The target surface that this antibody Fv covers is a patchwork of loops, strands and helices, where exposed aromatic and aliphatic side chains lie among positively charged arginines and lysines. It belongs to a bacterial glutaredoxin.

Target sequence: MNPSDQTHSPGADPFDDGVDVLLVTSRACHLCEQAKDVLERLSGDYPLTWREVDMASSEGSAIVRSSRARFPPMIVVAGQFYGYGRLSEKKLRKDLERLMKET

Starting Fv: VH: QVQLVQSGAEVKKPGSSVKVSCKASGYTFTDYGIEWVRQAPGQGLEWMGIIAPYIGEIDYNQRFKGRVTITADESTSTAYMELSSLRSEDTAVYYCARADDDYAGALDLWGQGTLVTVSS VL: DIVMTQTPLSLSVTPGQPASISCRSSQSLRQRLFPDKLHWYLQKPGQSPQLLIYEVSDRFSGVPDRFSGSGSGTDFTLKISRVEAEDVGVYYCMQITQIPFTFGQGTKLEIK

Structure prediction before any mutation:
């Protein structure tokens, strides 16, 4: 159960399912803060919801192991490992536009 | 202007080491990865490794394991590649290139190349 | 390692005619949601490589629309609809799906 999820995405509808992003973070992570700013801006422009997961948690550590990422943040978009380190707003915006066209 | 400027050509003897520099200018050095790619005379491109200066993460092509060291100096916006135990087949032009997450990690900016000649 | 195999290794094209270059990977580069991480570079004579196409089909800034890329999984193609003199050089595909990143052998394009 994910009681802290603040999504307003219309999700699962026939033409727009929304996009869920997991941001795996640690303490004292400058790039994690930058990624939060990016995701917050994009959530204002797209049907995107996101949540933070501590990399030390069971969920976070499983993502770290499966992705072979070396440094936080790790970014998972719609259940697929997207990248780690610096989150490019420009690139993610382009990818979101592409995903929304396909749906 | 946005550029990567590499150190000059080198002539080396087998068994020695070479260290090539790659100075970035015109952009924020720590926002991008730096990759090293070499090209033997008349041959194709061969990936050597990457450094992510903003995190300090380094990955190498395992065929160079133990012989290649990639470093970066944020204060001078300069990346370095050192190849040790040189052999004649290490004769090549060595390039540094910027990996840009805005283009899915593509190499959108290349240095001019550094010819390293290994001969006795 | 993922082996990238280009064909042909060399081609000679009359100006104004089309050209097509194949790139095959030894393992699938397929991703569920995002374009395959397959990029194309051009190395003109005496120059460093330059980015041409990223993510299979997206043209880099300033690249003419006569260049197009396509494919998925293991099979990728770069096409030039009308070859011009400035297109002479060696074309490389590159995968960045897994380390080590690998290039194809290169395809030399010449004008005849």
């Amino acid at each position: 159960m994910n009681p802290s999820d603040q999504t307003h995405s219309p999700g699962a509808d026939p033409f727009d399912d929304g996009v869920d992003v997991l941001l795996v973070t640690s303490r004292a992570c400058h790039l994690c803060e930058q990624a939060k700013d990016v995701l917050e801006r994009l959530s204002g422009d797209y049907p995107l919801t996101w949540r933070e997961v501590d990399m030390a948690s069971s969920e976070g550590s499983a993502i770290v192991r499966s992705s072979r990422a070396r440094f936080p943040p790790m970014i998972v978009v719609a259940g697929q490992f997207y990248g780690y380190g610096r989150l490019s707003e420009k690139k993610l915006r382009k990818d979101l536009e592409r995903l929304m066209k396909e749906t | 202007q946005v550029q990567l400027v590499q150190s000059g050509a080198e002539v080396k003897k087998p068994g020695s080491s070479v260290k090539v520099s790659c100075k970035a200018s015109g952009y924020t050095f720590t926002d991008y990865g730096i990759e090293w790619v070499r090209q033997a005379p008349g041959q194709g491109l061969e990936w050597m490794g990457i450094i992510a200066p903003y995190i300090g993460e380094i990955d190498y092509n395992q065929r160079f394991k133990g012989r290649v060291t990639i470093t970066a100096d944020e204060s001078t916006s300069t990346a370095y590649m050192e190849l040790s135990s040189l052999r004649s087949e290490d004769t090549a032009v060595y390039y540094c290139a910027r990996a840009d997450d805005d283009y899915a990690g593509a190499l959108d900016l290349w240095g001019q190349g550094t010819l390293v000649t290994v001969s006795s | 390692d993922i082996v990238m195999t280009q064909t042909p290794l060399s081609l000679s094209v009359t100006p104004g005619q089309p050209a097509s270059i194949s790139c095959r990977s030894s393992q699938s580069l397929r991703q569920r949601l995002f374009p395959d991480k397959l990029h194309w570079y051009l190395q003109k004579p005496g120059q460093s490589p330059q980015l041409l196409i990223y993510e299979v089909s997206d043209r880099f800034s300033g690249v003419p629309d006569r260049f197009s890329g396509s494919g998925s999984g293991t099979d990728f193609t770069l096409k030039i609809s009308r070859v011009e003199a400035e297109d002479v050089g060696v074309y490389y595909c590159m995968q960045i799906t897994q380390i080590p990143f690998t290039f194809g052998q290169g395809t030399k394009l010449e004008i005849k």

Every structure and every verdict on binding here comes from computation, with no experimental measurement behind it. Residues are numbered sequentially along each chain, not by an antibody convention. Binder residues are marked heavy or light, and the rest belong to the target. Each trial is built on, and compared with, the best design so far, called the current lead.

Trial 1 makes light L33->Y + light D58->S in the starting design, and the modelled interface improves. In CDR-L1, the leucine rests against target A78, Q80 and L99. Tyrosine keeps these neighbours, reaches P14 and F15, and forms a hydrogen bond from its backbone to R98. In CDR-L2, serine gives up the aspartate's salt bridges to K94 and R98 and only grazes K94. Elsewhere, heavy T30 and heavy D31 gain hydrogen bonds to target H30, while light R32 loses its bond to A78. The larger ring plausibly covers more of a hydrophobic patch, but neither mutation is tested alone. Both are carried forward in the current lead.

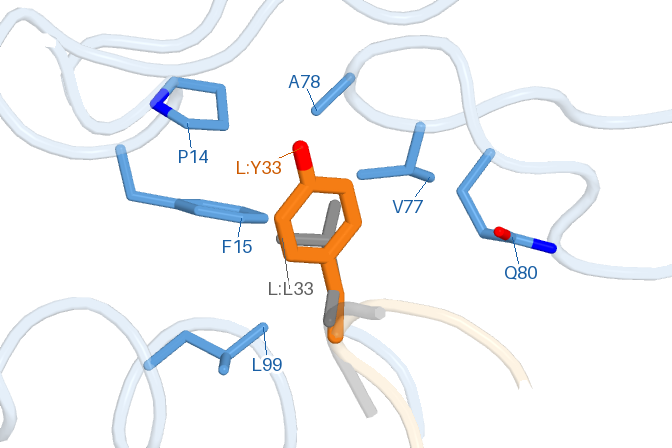
Light L33->Y, with the old side chain in gray, the new one in orange, and target P14, F15, V77, A78, Q80 and L99 in blue. These views use one predicted model apiece and draw its polar contacts as dashes; the text counts only contacts that most of the models share.

Trial 2 combines heavy Y32->L + light E55->V and ranks far worse. In the current lead, the CDR-H1 tyrosine lies against target R86, and the CDR-L2 glutamate pairs with K91, although it also sits near the like-charged D95. The variant cannot be placed reliably on the target, so its contacts are unknown. Losing the ring, the salt bridge or both could be responsible.

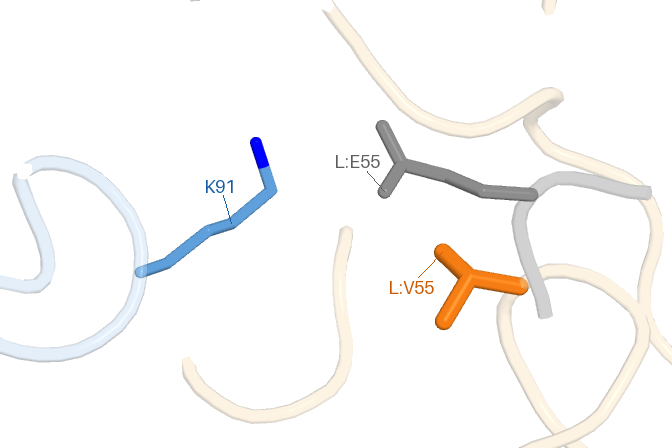
Light E55->V beside target K91.

In trial 3, heavy A52->S, the modelled interface deteriorates sharply. This CDR-H2 alanine touches target F71, whereas serine finds no lasting partner. CDR-H1 also loses its hydrogen bonds to target H30 and the contact between heavy Y32 and R86. A hydroxyl is costly to bury without a hydrogen bond, which may explain why so small an addition suits this aromatic neighbour so poorly.

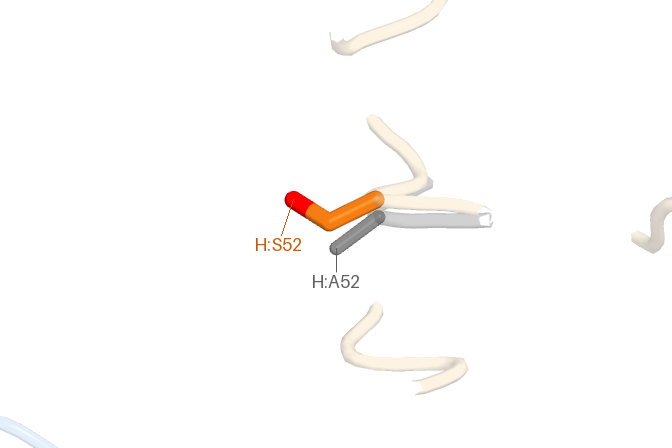
Heavy A52->S, with the old binder laid onto the new pose and no target residue near enough to draw.

Trial 4 introduces heavy D100->L, which ranks far worse than the current lead. The aspartate, in CDR-H3, forms a salt bridge with target R86, and with leucine no dependable model of the complex emerges. Leucine branches much as aspartate does but has no charge, so the carboxylate is probably what this position needs.

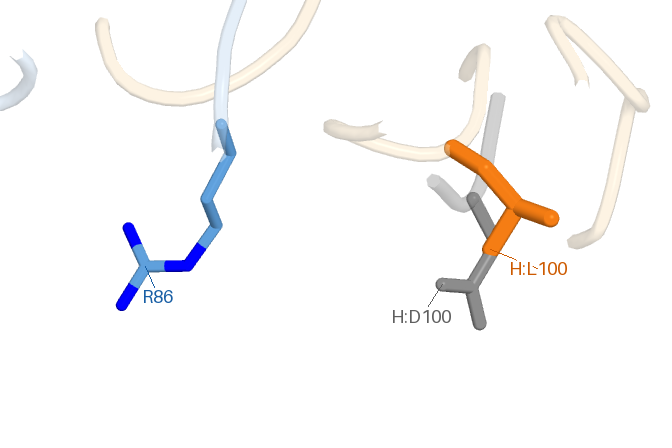
Heavy D100->L next to target R86.

With light S58->I in trial 5, the modelled interface deteriorates greatly. The CDR-L2 serine only brushes target K94, and isoleucine makes no consistent contact. On the other chain, the hydrogen bonds to target H30 disappear, as does the packing of heavy I50 against F71. The local contacts do not explain so large an effect.

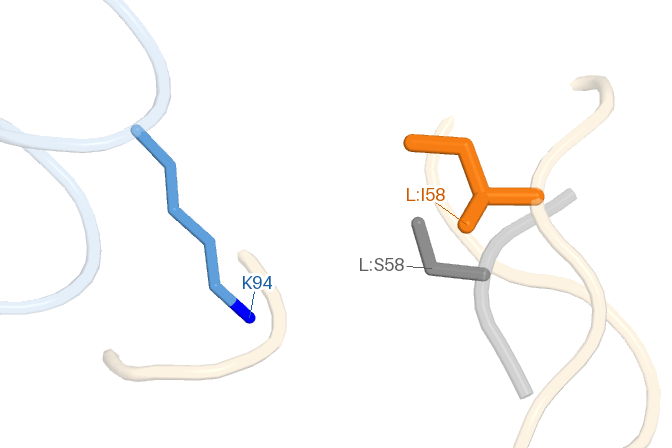
Light S58->I near target K94.

Trial 6, heavy I50->N + heavy Y54->R, ranks far worse. Both positions lie in CDR-H2. The isoleucine leans on target F71, while the tyrosine covers H30, L31 and P72 and hydrogen bonds to the P72 backbone. Asparagine holds no stable contact, and arginine merely skims L31. CDR-H1 loses contacts with H30 and R86, although heavy D102 now touches K90 and light Y33 bonds to Q80. Both mutations put strongly polar groups against largely nonpolar surface, a likely cost that cannot be apportioned between them.

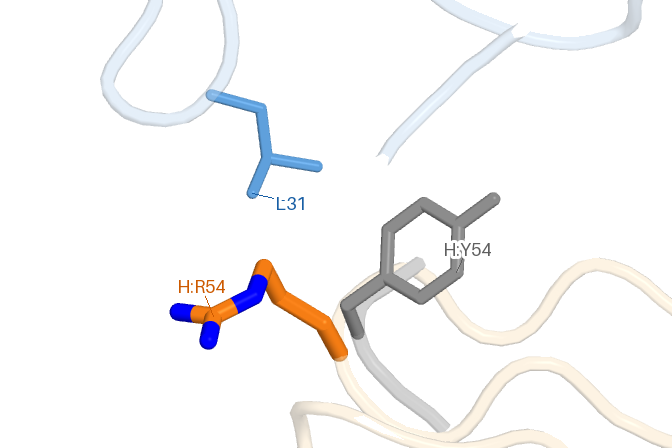
Heavy Y54->R with target L31, the old binder laid onto the new pose.

Trial 7 pairs heavy D101->Y + light R32->S, and the ranking is essentially unchanged. In CDR-H3, tyrosine extends the aspartate's contact with target R86 to Y84 and G85. In CDR-L1, serine still touches Q80 but lacks the backbone hydrogen bond that arginine makes there. Heavy I55 picks up C29, while contacts from heavy T30 to H30, heavy Y32 to R86 and light F34 to Q80 drop out. Gains and losses may simply cancel, and the trial 1 design remains the current lead.

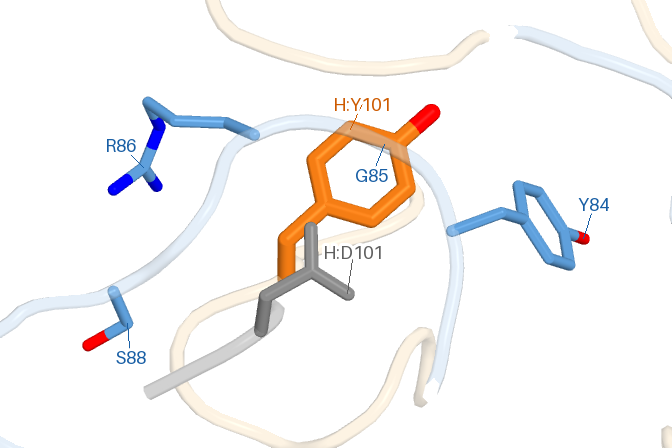
Heavy D101->Y among target Y84, G85, R86 and S88.

Trial 8 makes light R32->S + light P35->G, and the result ranks worse. The serine now hydrogen bonds to the backbone of target F81 instead of engaging Q80, and glycine loses the proline's packing against R98. Among other shifts, light K37 comes close to the like-charged K91, and heavy I50 leaves F71. Proline restrains a backbone whereas glycine frees it, so a looser CDR-L1 is a reasonable inference. The tolerance of the same serine in trial 7 fits this reading, though the glycine is not tested alone.

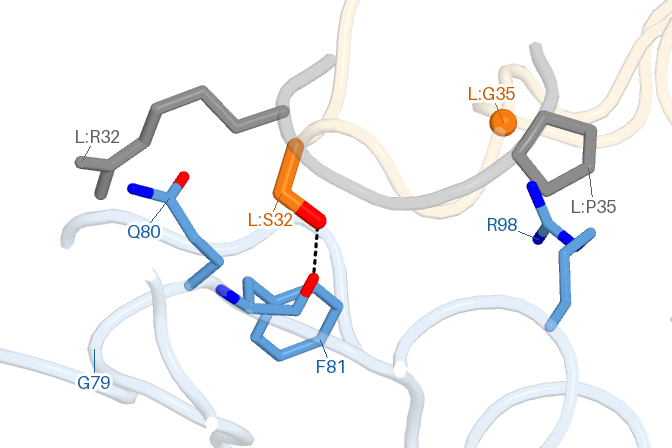
Light R32->S + light P35->G with target G79, Q80, F81 and R98.

In trial 9, heavy D102->V, the modelled interface deteriorates severely. This CDR-H3 aspartate makes a salt bridge to target R86 and a hydrogen bond to S88. Valine can supply neither, and the variant has no trustworthy docked arrangement. As in trial 4, a hydrophobic side chain appears to be a poor substitute for an acid paired with R86.

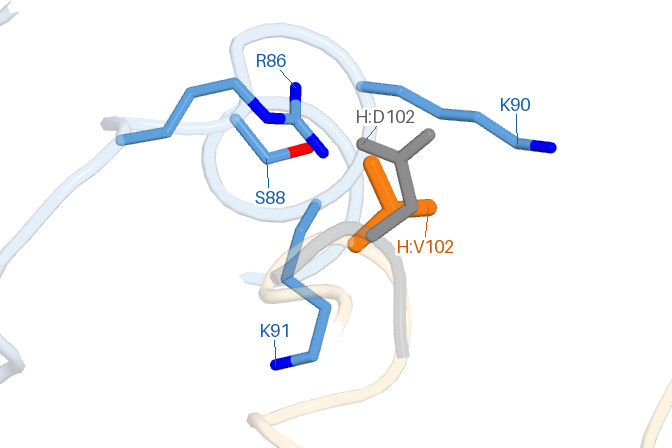
Heavy D102->V, laid onto the earlier design's pose, with target R86, S88, K90 and K91.

Trial 10 introduces heavy G33->M, which ranks better. Glycine at this CDR-H1 position has no side chain to offer and no persistent contact. Methionine reaches target F71 and Y84, while heavy I55 gives up its own contact with F71. A flexible, nonpolar chain can adapt to aromatic rings, and it probably fills space that glycine leaves empty. The gain belongs to this single mutation, which joins the current lead.

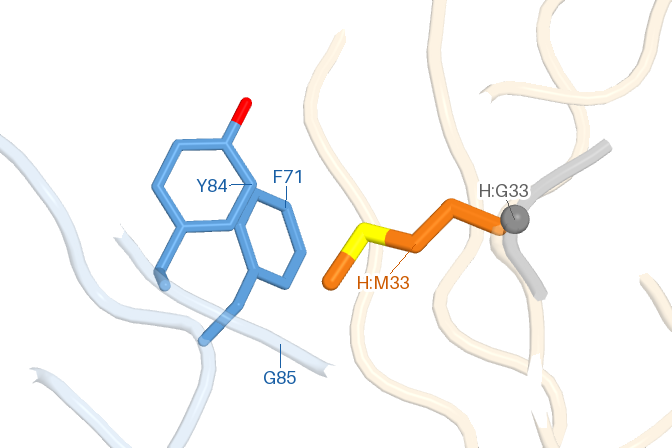
Heavy G33->M with target F71, Y84 and G85.

Light R32->P, in trial 11, leaves the modelled interface about level with the current lead. Proline stays against target Q80 but loses the backbone hydrogen bond, as might be expected of a residue with no amide hydrogen. Neighbouring light Q31 gains a hydrogen bond to Q80, which may compensate. The mutation is not kept.

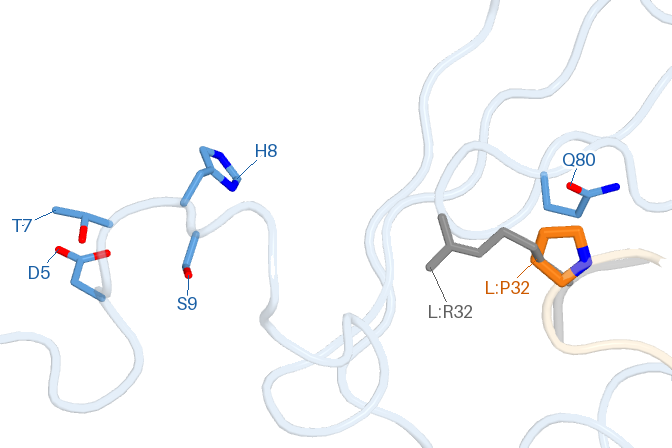
Light R32->P with target D5, T7, H8, S9 and Q80.

Trial 12 makes heavy M33->Y and ranks worse. Tyrosine retains the methionine's contacts with target F71 and Y84, adds G85 and hydrogen bonds to the P72 backbone. Around it, however, heavy A52 loses F71, heavy D31 loses R86, and heavy Y54 trades its packing against P72 for C29. The rigid ring seems to win its contacts by displacing its neighbours, which shows why a residue must be judged together with its surroundings. Methionine stays.

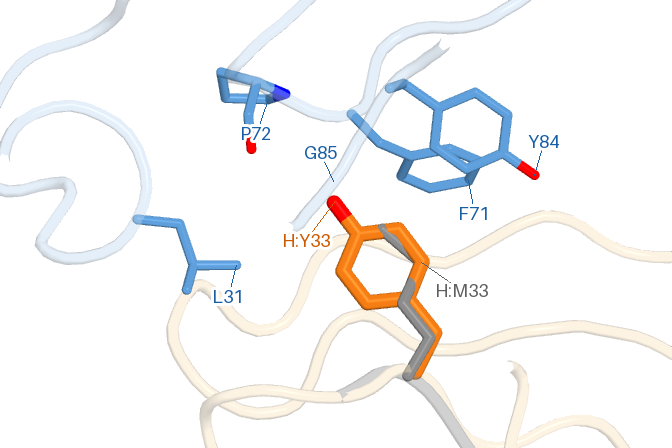
Heavy M33->Y amid target L31, F71, P72, Y84 and G85.

For trial 13, heavy I58->A + heavy D101->E, the ranking hardly moves. In CDR-H2, the isoleucine's backbone hydrogen bond to target R70 gives way to a faint touch of alanine on F71. In CDR-H3, glutamate remains against R86 without the aspartate's bond to its backbone. Heavy D31 also loses R86, but new packing of heavy Y54 against C29 and heavy D59 against F71 may offset these losses. Neither mutation is carried forward.

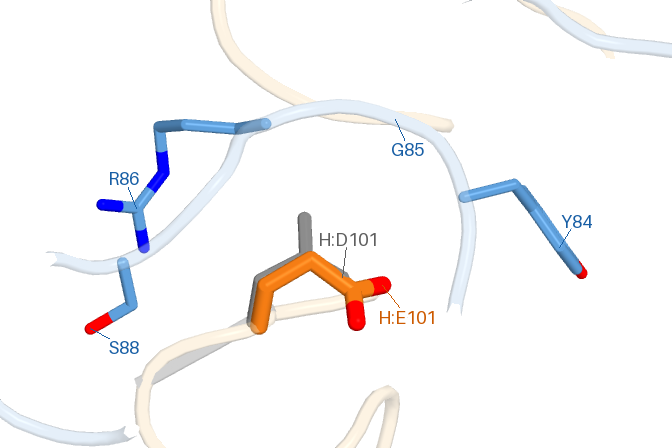
Heavy D101->E alongside target Y84, G85, R86 and S88.

Trial 14 combines heavy I55->V + light F101->L and ranks about the same as the current lead. Valine in CDR-H2 preserves the isoleucine's contact with target P72 and adds C29. In CDR-L3, leucine is as marginal a neighbour of Y84 as phenylalanine is. Other contacts shift, with light Q98 settling against R68 and heavy D31 leaving R86. Both mutations conserve hydrophobic character, which probably explains their mildness, and the current lead stands.

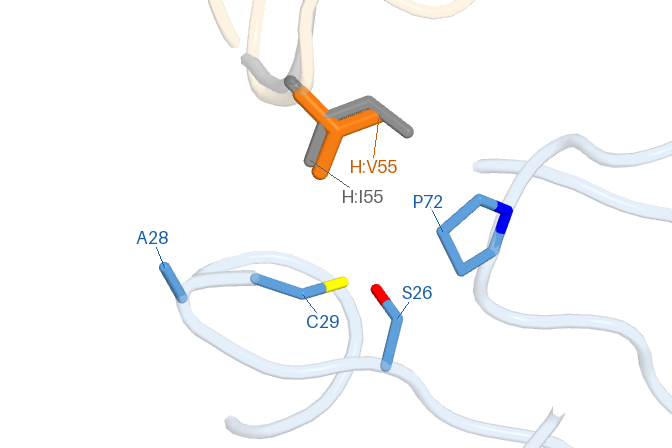
Heavy I55->V near target S26, A28, C29 and P72.

With heavy M33->W + light F34->E in trial 15, the modelled interface deteriorates drastically. The methionine lies against target F71 and Y84, and the CDR-L1 phenylalanine nestles among V77, Q80, Y82, D95 and L99. No credible placement is found for the variant. Tryptophan may crowd a site where tyrosine already fares worse, while glutamate would bring a charge into a mostly hydrophobic patch beside the acidic D95. Either could account for the result.

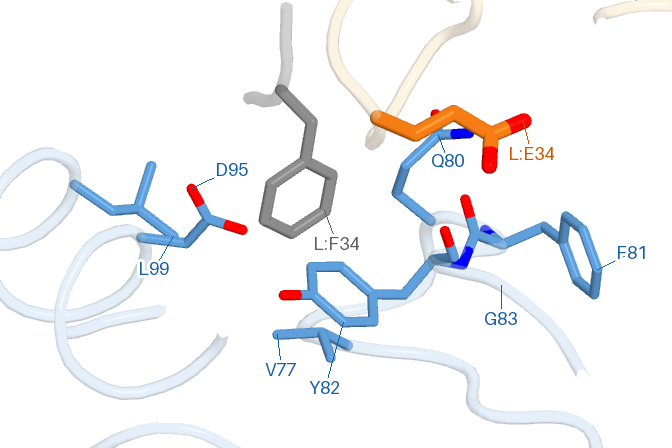
Light F34->E, laid onto the earlier design's pose, with target residues including V77, Q80, Y82, D95 and L99.

The best design overall is that of trial 10, which carries heavy G33->M + light L33->Y + light D58->S. It ranks far better than the start, and its interface is predicted with confidence.

Final Fv: VH: QVQLVQSGAEVKKPGSSVKVSCKASGYTFTDYMIEWVRQAPGQGLEWMGIIAPYIGEIDYNQRFKGRVTITADESTSTAYMELSSLRSEDTAVYYCARADDDYAGALDLWGQGTLVTVSS VL: DIVMTQTPLSLSVTPGQPASISCRSSQSLRQRYFPDKLHWYLQKPGQSPQLLIYEVSSRFSGVPDRFSGSGSGTDFTLKISRVEAEDVGVYYCMQITQIPFTFGQGTKLEIK

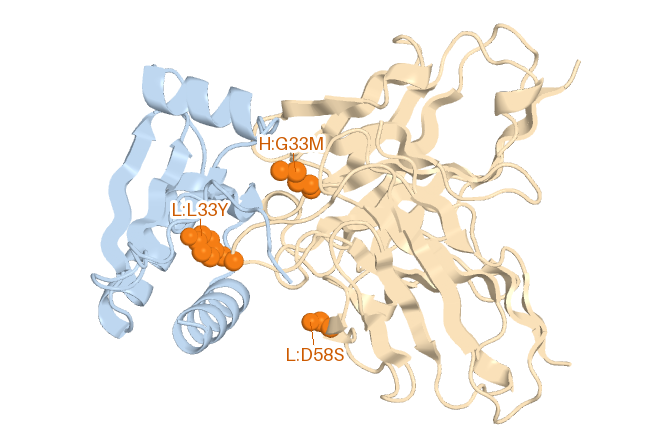
The whole final complex, with the target in pale blue, the binder in pale orange and the side chains that differ from the start as orange spheres.

Against this target, the predictions favor acids facing the basic side chains and well-fitted nonpolar groups on the hydrophobic patches. Target R86 calls for the aspartates heavy D100 and heavy D102, whereas heavy D101 appears more permissive. Heavy D59 and light E55 supply further salt bridges to R70 and K91, though their separate contributions are untested. Around target F71 and Y84, the preferred arrangement is a flexible methionine at heavy 33 and a small nonpolar residue at heavy 52, with heavy I50 alongside and heavy Y54 covering L31 and P72. On the patch formed by target F15, V77, A78, Y82 and L99, the best design places aromatic rings at light 33 and light 34, followed by proline at light 35, although the evidence for these comes from paired mutations. Light 32 and heavy 55 leave some room for variation.

The same predictions argue against hydrophobic replacements for the acids paired with R86, polar groups at the positions that pack against F71 from heavy 50 and heavy 52, and bulky rings at heavy 33. They also disfavor isoleucine at light 58 and, less certainly, a charge at light 34 or glycine at light 35.